# Side-chain substitutions in a peroxiredoxin minibinder

The target is a peroxiredoxin from Pseudomonadota.

Target sequence: MTGLTVIVTTPDRVRFRAGLTLAIAQRALGGRVRLYCHEASVALLTQALRDDDDSAALASAGLPDRQGLIAMAQANGVTLIACQTGMAMMGLAMDGLADGVEAGGMMGLLADLGDDRLVTV

Starting binder sequence: DAALPPIAPAEAYASLEELIEAYWREQRRRYRRYLRQKAAAGDDRPARRAAYRRFISGGSDYFQQYLRVLEEFREQERRRQ

In silico complex, binder last:
Amino acid sequence: MTGLTVIVTTPDRVRFRAGLTLAIAQRALGGRVRLYCHEASVALLTQALRDDDDSAALASAGLPDRQGLIAMAQANGVTLIACQTGMAMMGLAMDGLADGVEAGGMMGLLADLGDDRLVTV
Amino acid sequence: DAALPPIAPAEAYASLEELIEAYWREQRRRYRRYLRQKAAAGDDRPARRAAYRRFISGGSDYFQQYLRVLEEFREQERRRQ
């Protein structure tokens, strides 16, 4: 199965949700899937004690929230990558990100792209 | 904690869609269990992390089983063609 690499370009929760949904669906088809958060979008990979403002509304609709989708992605073997430059920009260390998130860079991501489809969200 | 139920053999599924739906049904059940464990943990950070790690670790094990069945299903489809 052809792989997929998703680049998240902005810290927009709506686009991030679409990107994670795409990644999770593609992963169930058996190809490798990587999702890379560029620059400021690394803040979307944070692990927080408090839920997001929309978590209650999503739960009422029977839907996972942002942190739930991250958990679902990792449970399905999606590789989540935080931009190292983005972590520096946002003042984030690895312990502020969800368990299992990897640190990486755009050049390394593209050098290992192979035959993956490349999508930006 | 009991071992994850084995996913049915490839022969049990009439289509790829049926196999994928069975997989997601189990993953949704596991996610709901994680949400209950997270809610029970409340503000207890170690307990929340334990529930999270349990969910992603168990999900990874089940996904590997699913991948083996998916490969078998695709192989059987190739042989029928």

All structures and binding effects described here come from computation rather than measurement.

## 1. Variant R49K + Y52H

R49K + Y52H, both in binder helix 2, is predicted to destabilize the complex. K49 preserves the arginine's salt bridge to target D99. Y52 lies against target A71 and D99 and hydrogen-bonds to Q74, whereas the shorter histidine reaches only A71. Reduced coverage may contribute, although the substitutions are not separated. The starting design remains the template, the best design so far, on which each variant is built.

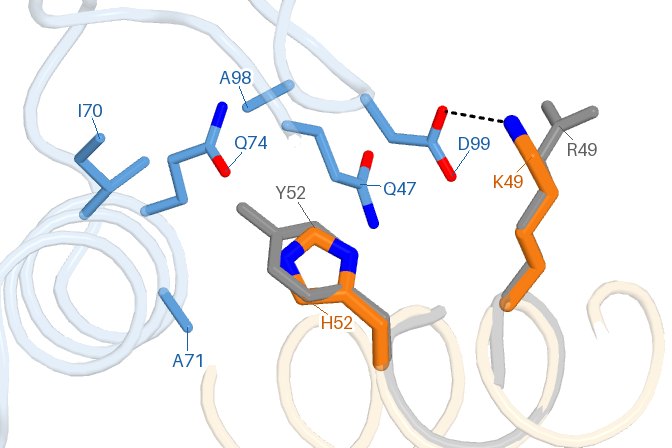
Y52H and R49K near target A71, Q74 and D99, with old side chains gray, new ones orange and target residues blue. Each close-up shows one of several predicted models, with close polar atoms joined by dashes; the discussion ignores those that don't recur across predictions.

## 2. Variant Y52H + I56L

With Y52H + I56L, predicted affinity is much lower. H52 again gives up target Q74 and D99. One turn along helix 2, leucine keeps the isoleucine's contacts with target Q74 and A75 but loses A71. Leucine branches farther from the backbone, so the same volume may fit this surface differently.

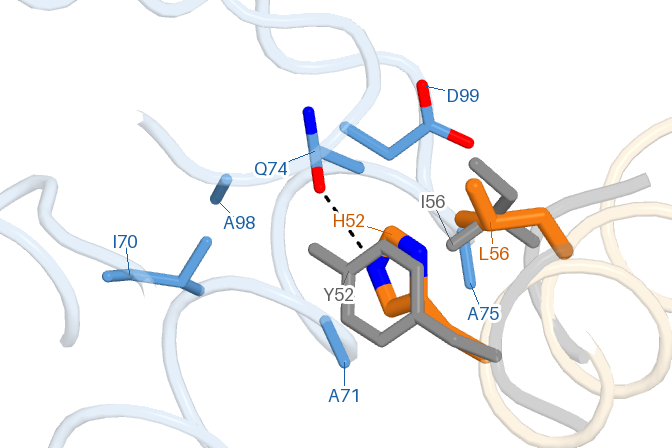
Y52H and I56L beside target A71, Q74, A75 and D99.

## 3. Variant R49H + R53E + L70H

The helix 2 combination R49H + R53E + L70H underperforms badly in silico, and no reliable binding arrangement emerges. In the template, R49 and R53 form salt bridges with target D99, while L70 rests on target L29. Histidine is mostly uncharged, glutamate should repel D99, and H70 puts a polar ring beside a hydrophobic residue. Any of these could contribute.

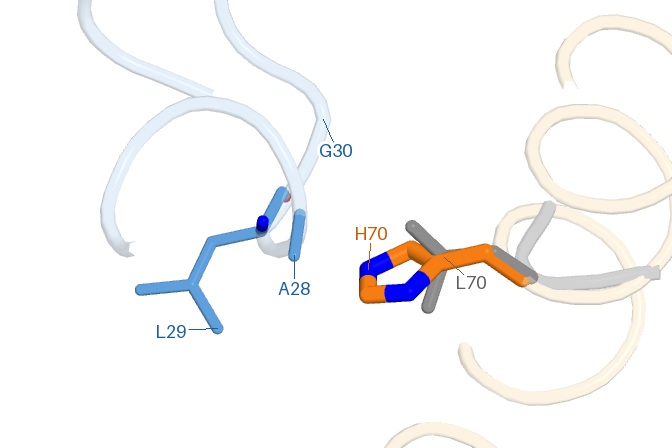
L70H near target A28, L29 and G30, with the variant overlaid on the earlier design's pose.

## 4. Variant Q27M + I56V

Q27M + I56V is predicted to stabilize the complex. In helix 1, methionine trades the glutamine's hydrogen bond to target N76 for glancing contact with A75 and N76. The smaller V56 retains only target Q74, against which binder Y52 now also settles. The contacts do not readily explain the gain. This variant becomes the template.

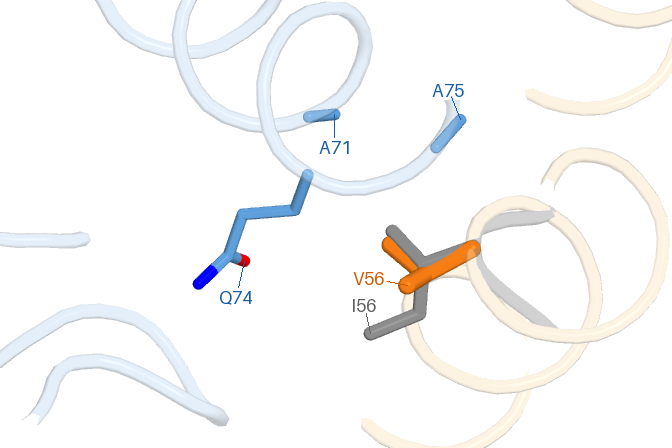
I56V beside target A71, Q74 and A75.

## 5. Variant Y31F + D43S

Y31F + D43S leaves predicted affinity essentially unchanged. Phenylalanine in helix 1 covers target P64, G68 and M72 just as tyrosine does, suggesting that the hydroxyl is dispensable. In the loop between the binder's helices, S43 loses the aspartate's contact with target L49 at no evident cost. Neither substitution is kept.

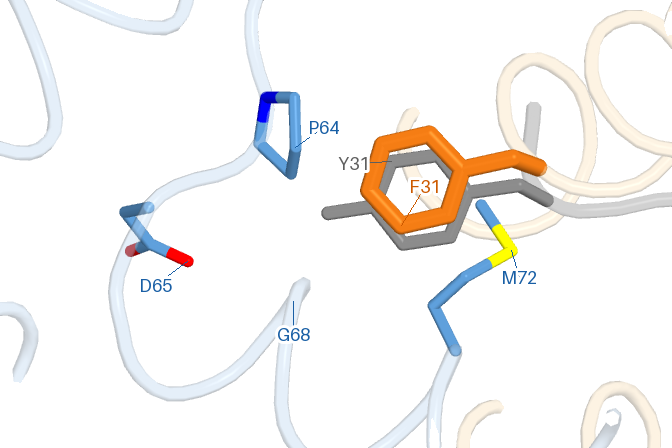
Y31F against target P64, G68 and M72.

## 6. Variant R48I + Y66I

R48I + Y66I is predicted to destabilize the complex severely, leaving the binder's placement uncertain. Both original helix 2 residues hydrogen-bond to the target backbone, R48 at A48 and L49, and Y66 at A28. An isoleucine side chain cannot make such bonds, which plausibly accounts for the loss.

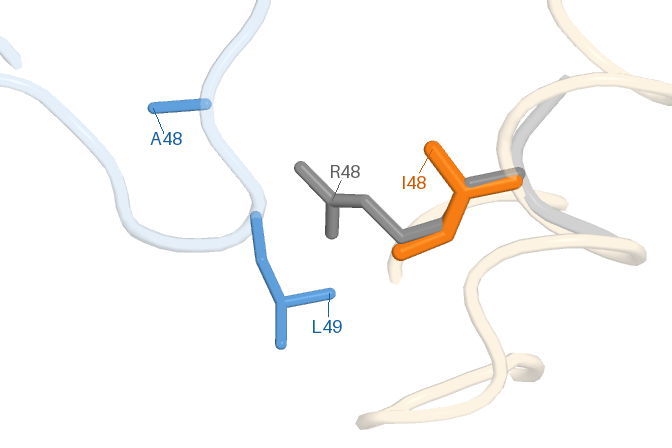
R48I beside target A48 and L49.

## 7. Variant Y31W + V56L

For Y31W + V56L, predicted affinity falls sharply, and the complex cannot be modelled with confidence. Tryptophan may be too bulky for the patch of target P64, G68 and M72 that Y31 covers. However, leucine at binder position 56, beside target Q74, also appears in the poorly performing variant 2, so either substitution could be responsible.

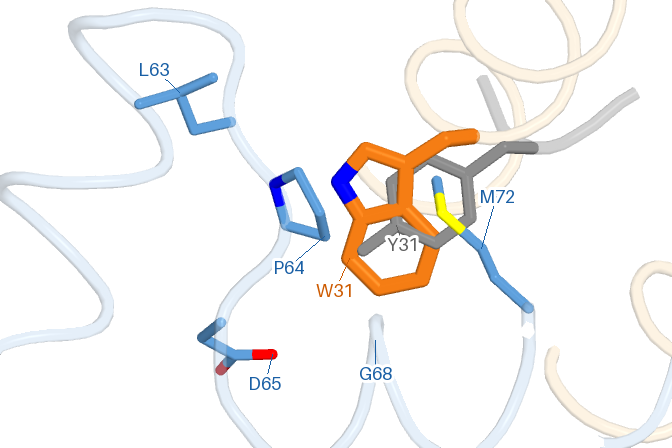
Y31W near target P64, G68 and M72.

## 8. Variant D43E + Y52H

D43E + Y52H performs about as well as the template in silico. The longer E43 exchanges contact with target L49 for a salt bridge to target R50. H52 loses the tyrosine's contact with target Q47 but keeps A71, and this time hydrogen-bonds to Q74 and the D99 backbone. Histidine's effect therefore seems to depend on its surroundings. The template stays as it is.

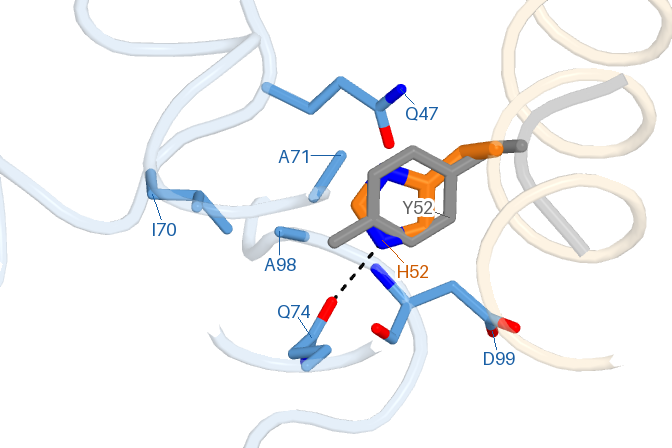
Y52H among target Q47, A71, Q74 and D99.

## 9. Variant Y23F + Y52W

Y23F + Y52W outperforms the template in silico. In helix 1, F23 gives up the tyrosine's hydrogen bond to target N76 and lies against A28. W52 drops the bond to target Q74 but extends to I70 while retaining A71 and D99. Burial of nonpolar surface probably outweighs the lost bonds, though neither substitution can be credited alone. Both are carried forward.

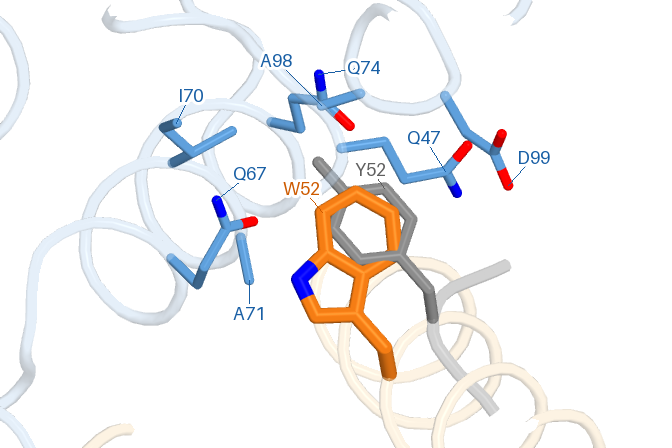
Y52W near target I70, A71, Q74 and D99.

## 10. Variant Y31L + R48Y

Predicted affinity is lower with Y31L + R48Y. L31 reaches target P64 and M72 but misses G68, where the absence of a side chain may suit a flat ring. Y48 touches target Q47 and L49, but sacrifices the arginine's hydrogen bond to the L49 backbone and its salt bridge to D51. Binder K38 also loses its salt bridge to that aspartate.

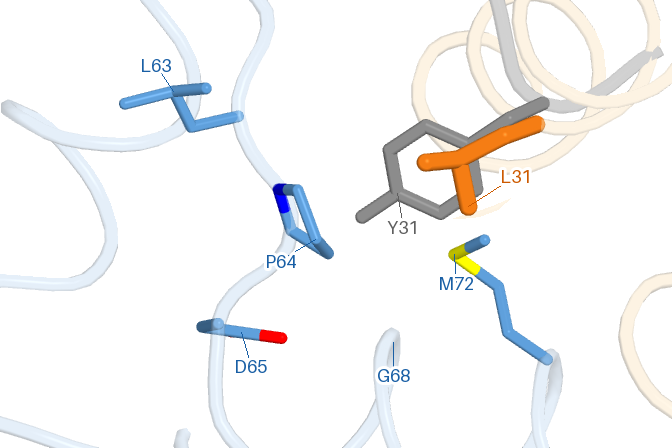
Y31L beside target P64, G68 and M72.

## 11. Variant W52K + Y66I

W52K + Y66I is predicted to destabilize the complex greatly, and no dependable model results. A flexible, charged lysine is probably a poor replacement for the broad indole over target I70 and A71. Y66I, as in variant 6, removes the group that hydrogen-bonds to the backbone of target A28.

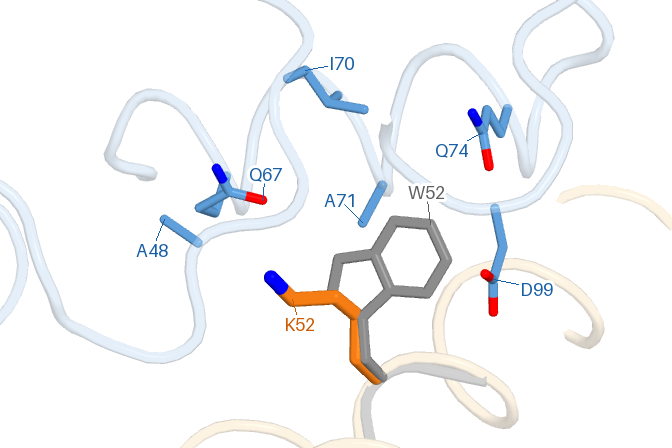
W52K near target I70, A71 and D99, with the variant superimposed on the earlier design's pose.

## 12. Variant I20L + S60K + Q64D

I20L + S60K + Q64D raises predicted affinity. In helix 1, I20 only grazes target L29, whereas leucine sits against it. In helix 2, K60 contacts target A75 as serine does, and position 64 has no persistent target contact before or after. Binder W52 meanwhile gains target Q67 and loses D99. Better hydrophobic contact at L29 is a plausible but unisolated cause. All three substitutions enter the template.

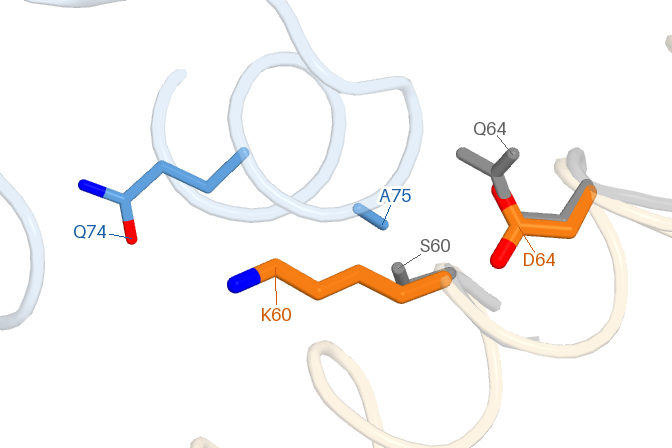
S60K and Q64D, shown with target Q74 and A75.

## 13. Variant F55S + L70Q

F55S + L70Q underperforms in silico by a wide margin. F55, in helix 2, covers target A71 and M72, while serine merely brushes A75. Q70 gains a hydrogen bond to the backbone of target A28 but abandons the leucine's contact with L29. The new bond apparently cannot compensate for the hydrophobic surface removed.

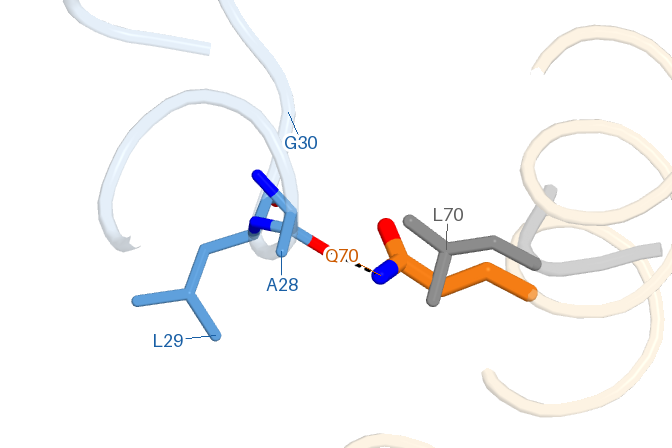
L70Q beside target A28, L29 and G30.

## 14. Variant W52Y + L70V

W52Y + L70V is predicted to destabilize the complex. Tyrosine restores the hydrogen bond to target Q74 and touches Q47 and D99, but no longer covers Q67 and I70. Valine makes no lasting target contact, seemingly being too short to reach L29. Both changes withdraw nonpolar contact.

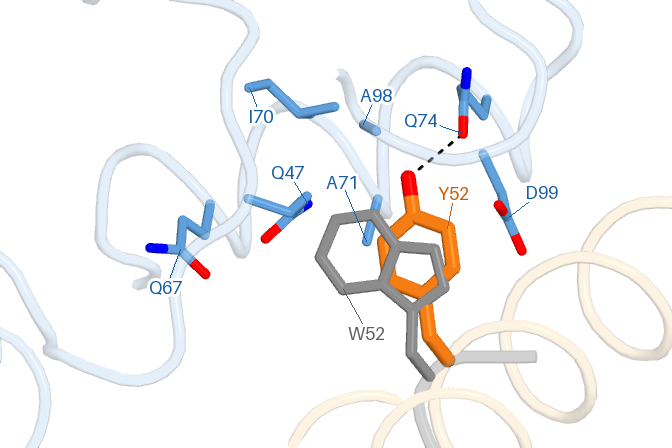
W52Y among target Q47, Q67, I70 and Q74.

## 15. Variant R45F + W52Y + V56K

Predicted affinity is lower for R45F + W52Y + V56K. F45, early in helix 2, rests on target L49 as arginine does. K56 keeps target Q74 and adds a hydrogen bond to the D99 backbone, but loses A71. Y52 again forfeits target Q67 and I70, consistent with a preference for tryptophan even when tyrosine supplies a hydrogen bond.

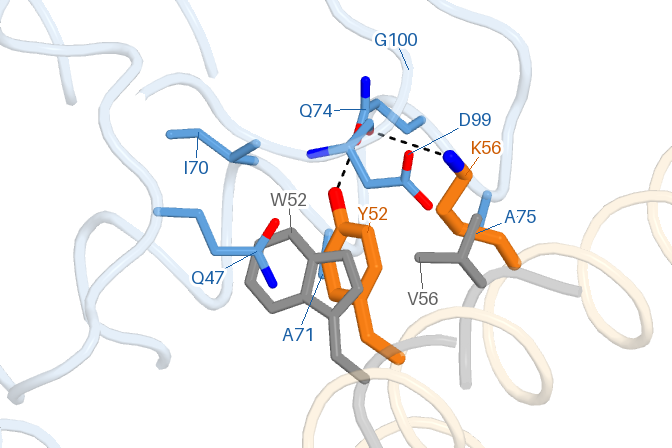
W52Y and V56K near target I70, A71, Q74 and D99.

## 16. Variant F63A + Y66H

F63A + Y66H, both in helix 2, is predicted to stabilize the complex. A63 keeps target N76 but relinquishes R27 and A28. H66 lacks the tyrosine's close packing against target A28 yet preserves the hydrogen bond to its backbone. Binder F23 and W24 gain contact with target N76, and M27 with A75, so the smaller side chains may let helix 1 settle closer. This variant becomes the template.

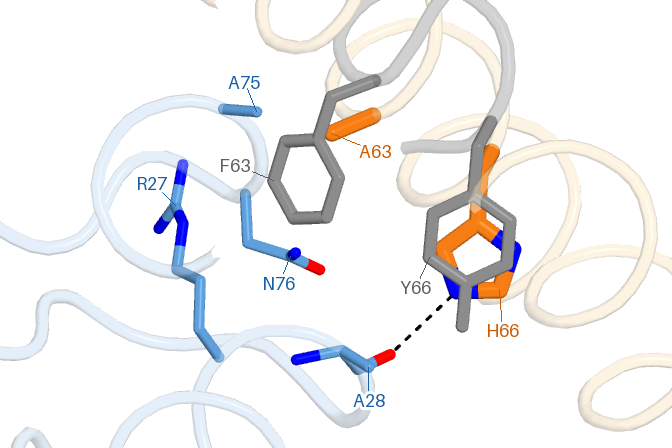
F63A and Y66H beside target R27, A28 and N76.

## 17. Variant A3G + L35R

A3G + L35R has no appreciable effect on predicted affinity. Position 3 lies in the binder's N-terminal loop and position 35 in helix 1. Neither engages the target steadily, before or after, which fits the neutral result. The template is retained.

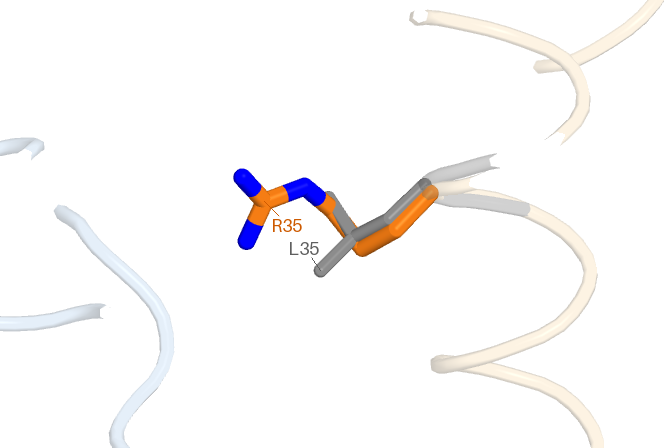
L35R, with no target residue close enough to be drawn.

## 18. Variant E21G + D43E

E21G + D43E roughly matches the template in silico. Position 21 in helix 1 makes no sustained target contact as either residue. E43, like D43, only skims target L49, and the salt bridge of variant 8 does not recur. Binder W52 gains a hydrogen bond to target Q74 without evident benefit, and neither substitution is adopted.

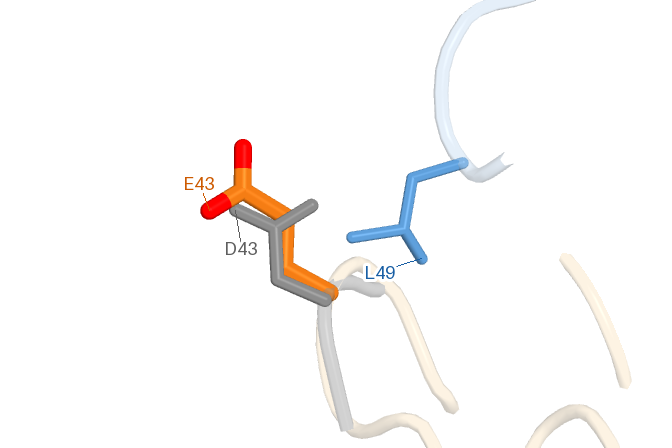
D43E beside target L49.

## 19. Variant L20F + W52S

With L20F + W52S, predicted affinity is far lower, and the binder's position is unresolved. The template's W52 spans target Q47, Q67, I70, A71 and A98 and hydrogen-bonds to the D99 backbone. Serine could cover little of that surface. Phenylalanine may also crowd target L29, where L20 sits, but its separate effect is unknown.

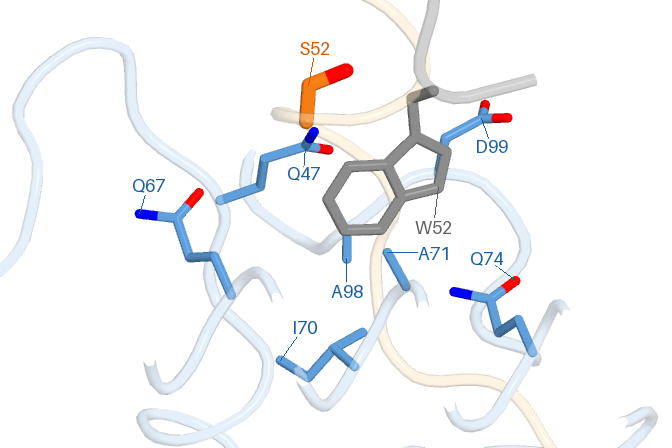
W52S near target Q67, I70, A71 and A98, with the variant placed on the earlier design's pose.

## The final design and the target's preferences

Variant 16 is the best design overall. It carries I20L + Y23F + Q27M + Y52W + I56V + S60K + F63A + Q64D + Y66H, has a confidently modelled interface, and far outperforms the starting design in silico.

Final binder sequence: DAALPPIAPAEAYASLEELLEAFWREMRRRYRRYLRQKAAAGDDRPARRAAWRRFVSGGKDYADQHLRVLEEFREQERRRQ

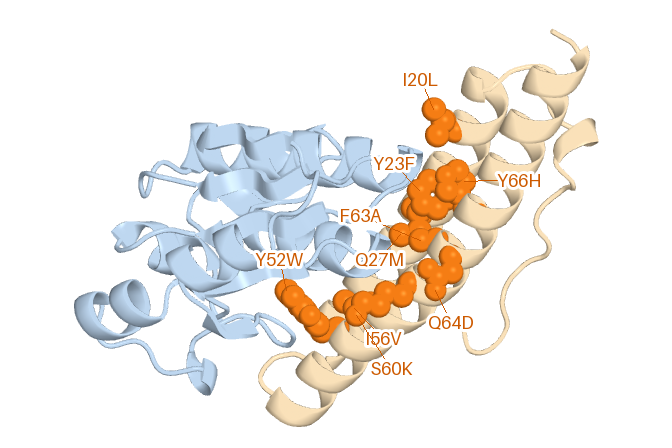
The final complex, with the target pale blue, the binder pale orange and side chains that differ from the start as orange spheres.

Because every variant combines substitutions, preferences at individual positions are inferences. Along the target helix spanning Q67 to N76, the predictions favor broad aromatic coverage from the binder: tryptophan at 52 over I70 and A71, phenylalanine at 55 over A71 and M72, and tyrosine or phenylalanine at 31 over G68. Beside these, they favor compact valine at 56, methionine at 27 and alanine at 63.

Around target A28 and L29, they favor leucines at binder positions 20 and 70, the aromatic F23 and W24, and a hydrogen-bond donor such as histidine at 66. Positively charged K38, R48 and R53 of the binder suit the flanking region of target D51 and D99, with R48 also bonding to the L49 backbone. Binder positions 3, 21, 35 and 43 appear tolerant of the changes tried.

The predictions argue against serine or lysine at 52, serine at 55, leucine at 56, leucine or tryptophan at 31, and shorter or polar residues at 70. They also disfavor placing negative charge beside target D99, or removing the backbone hydrogen bonds made from binder positions 48 and 66.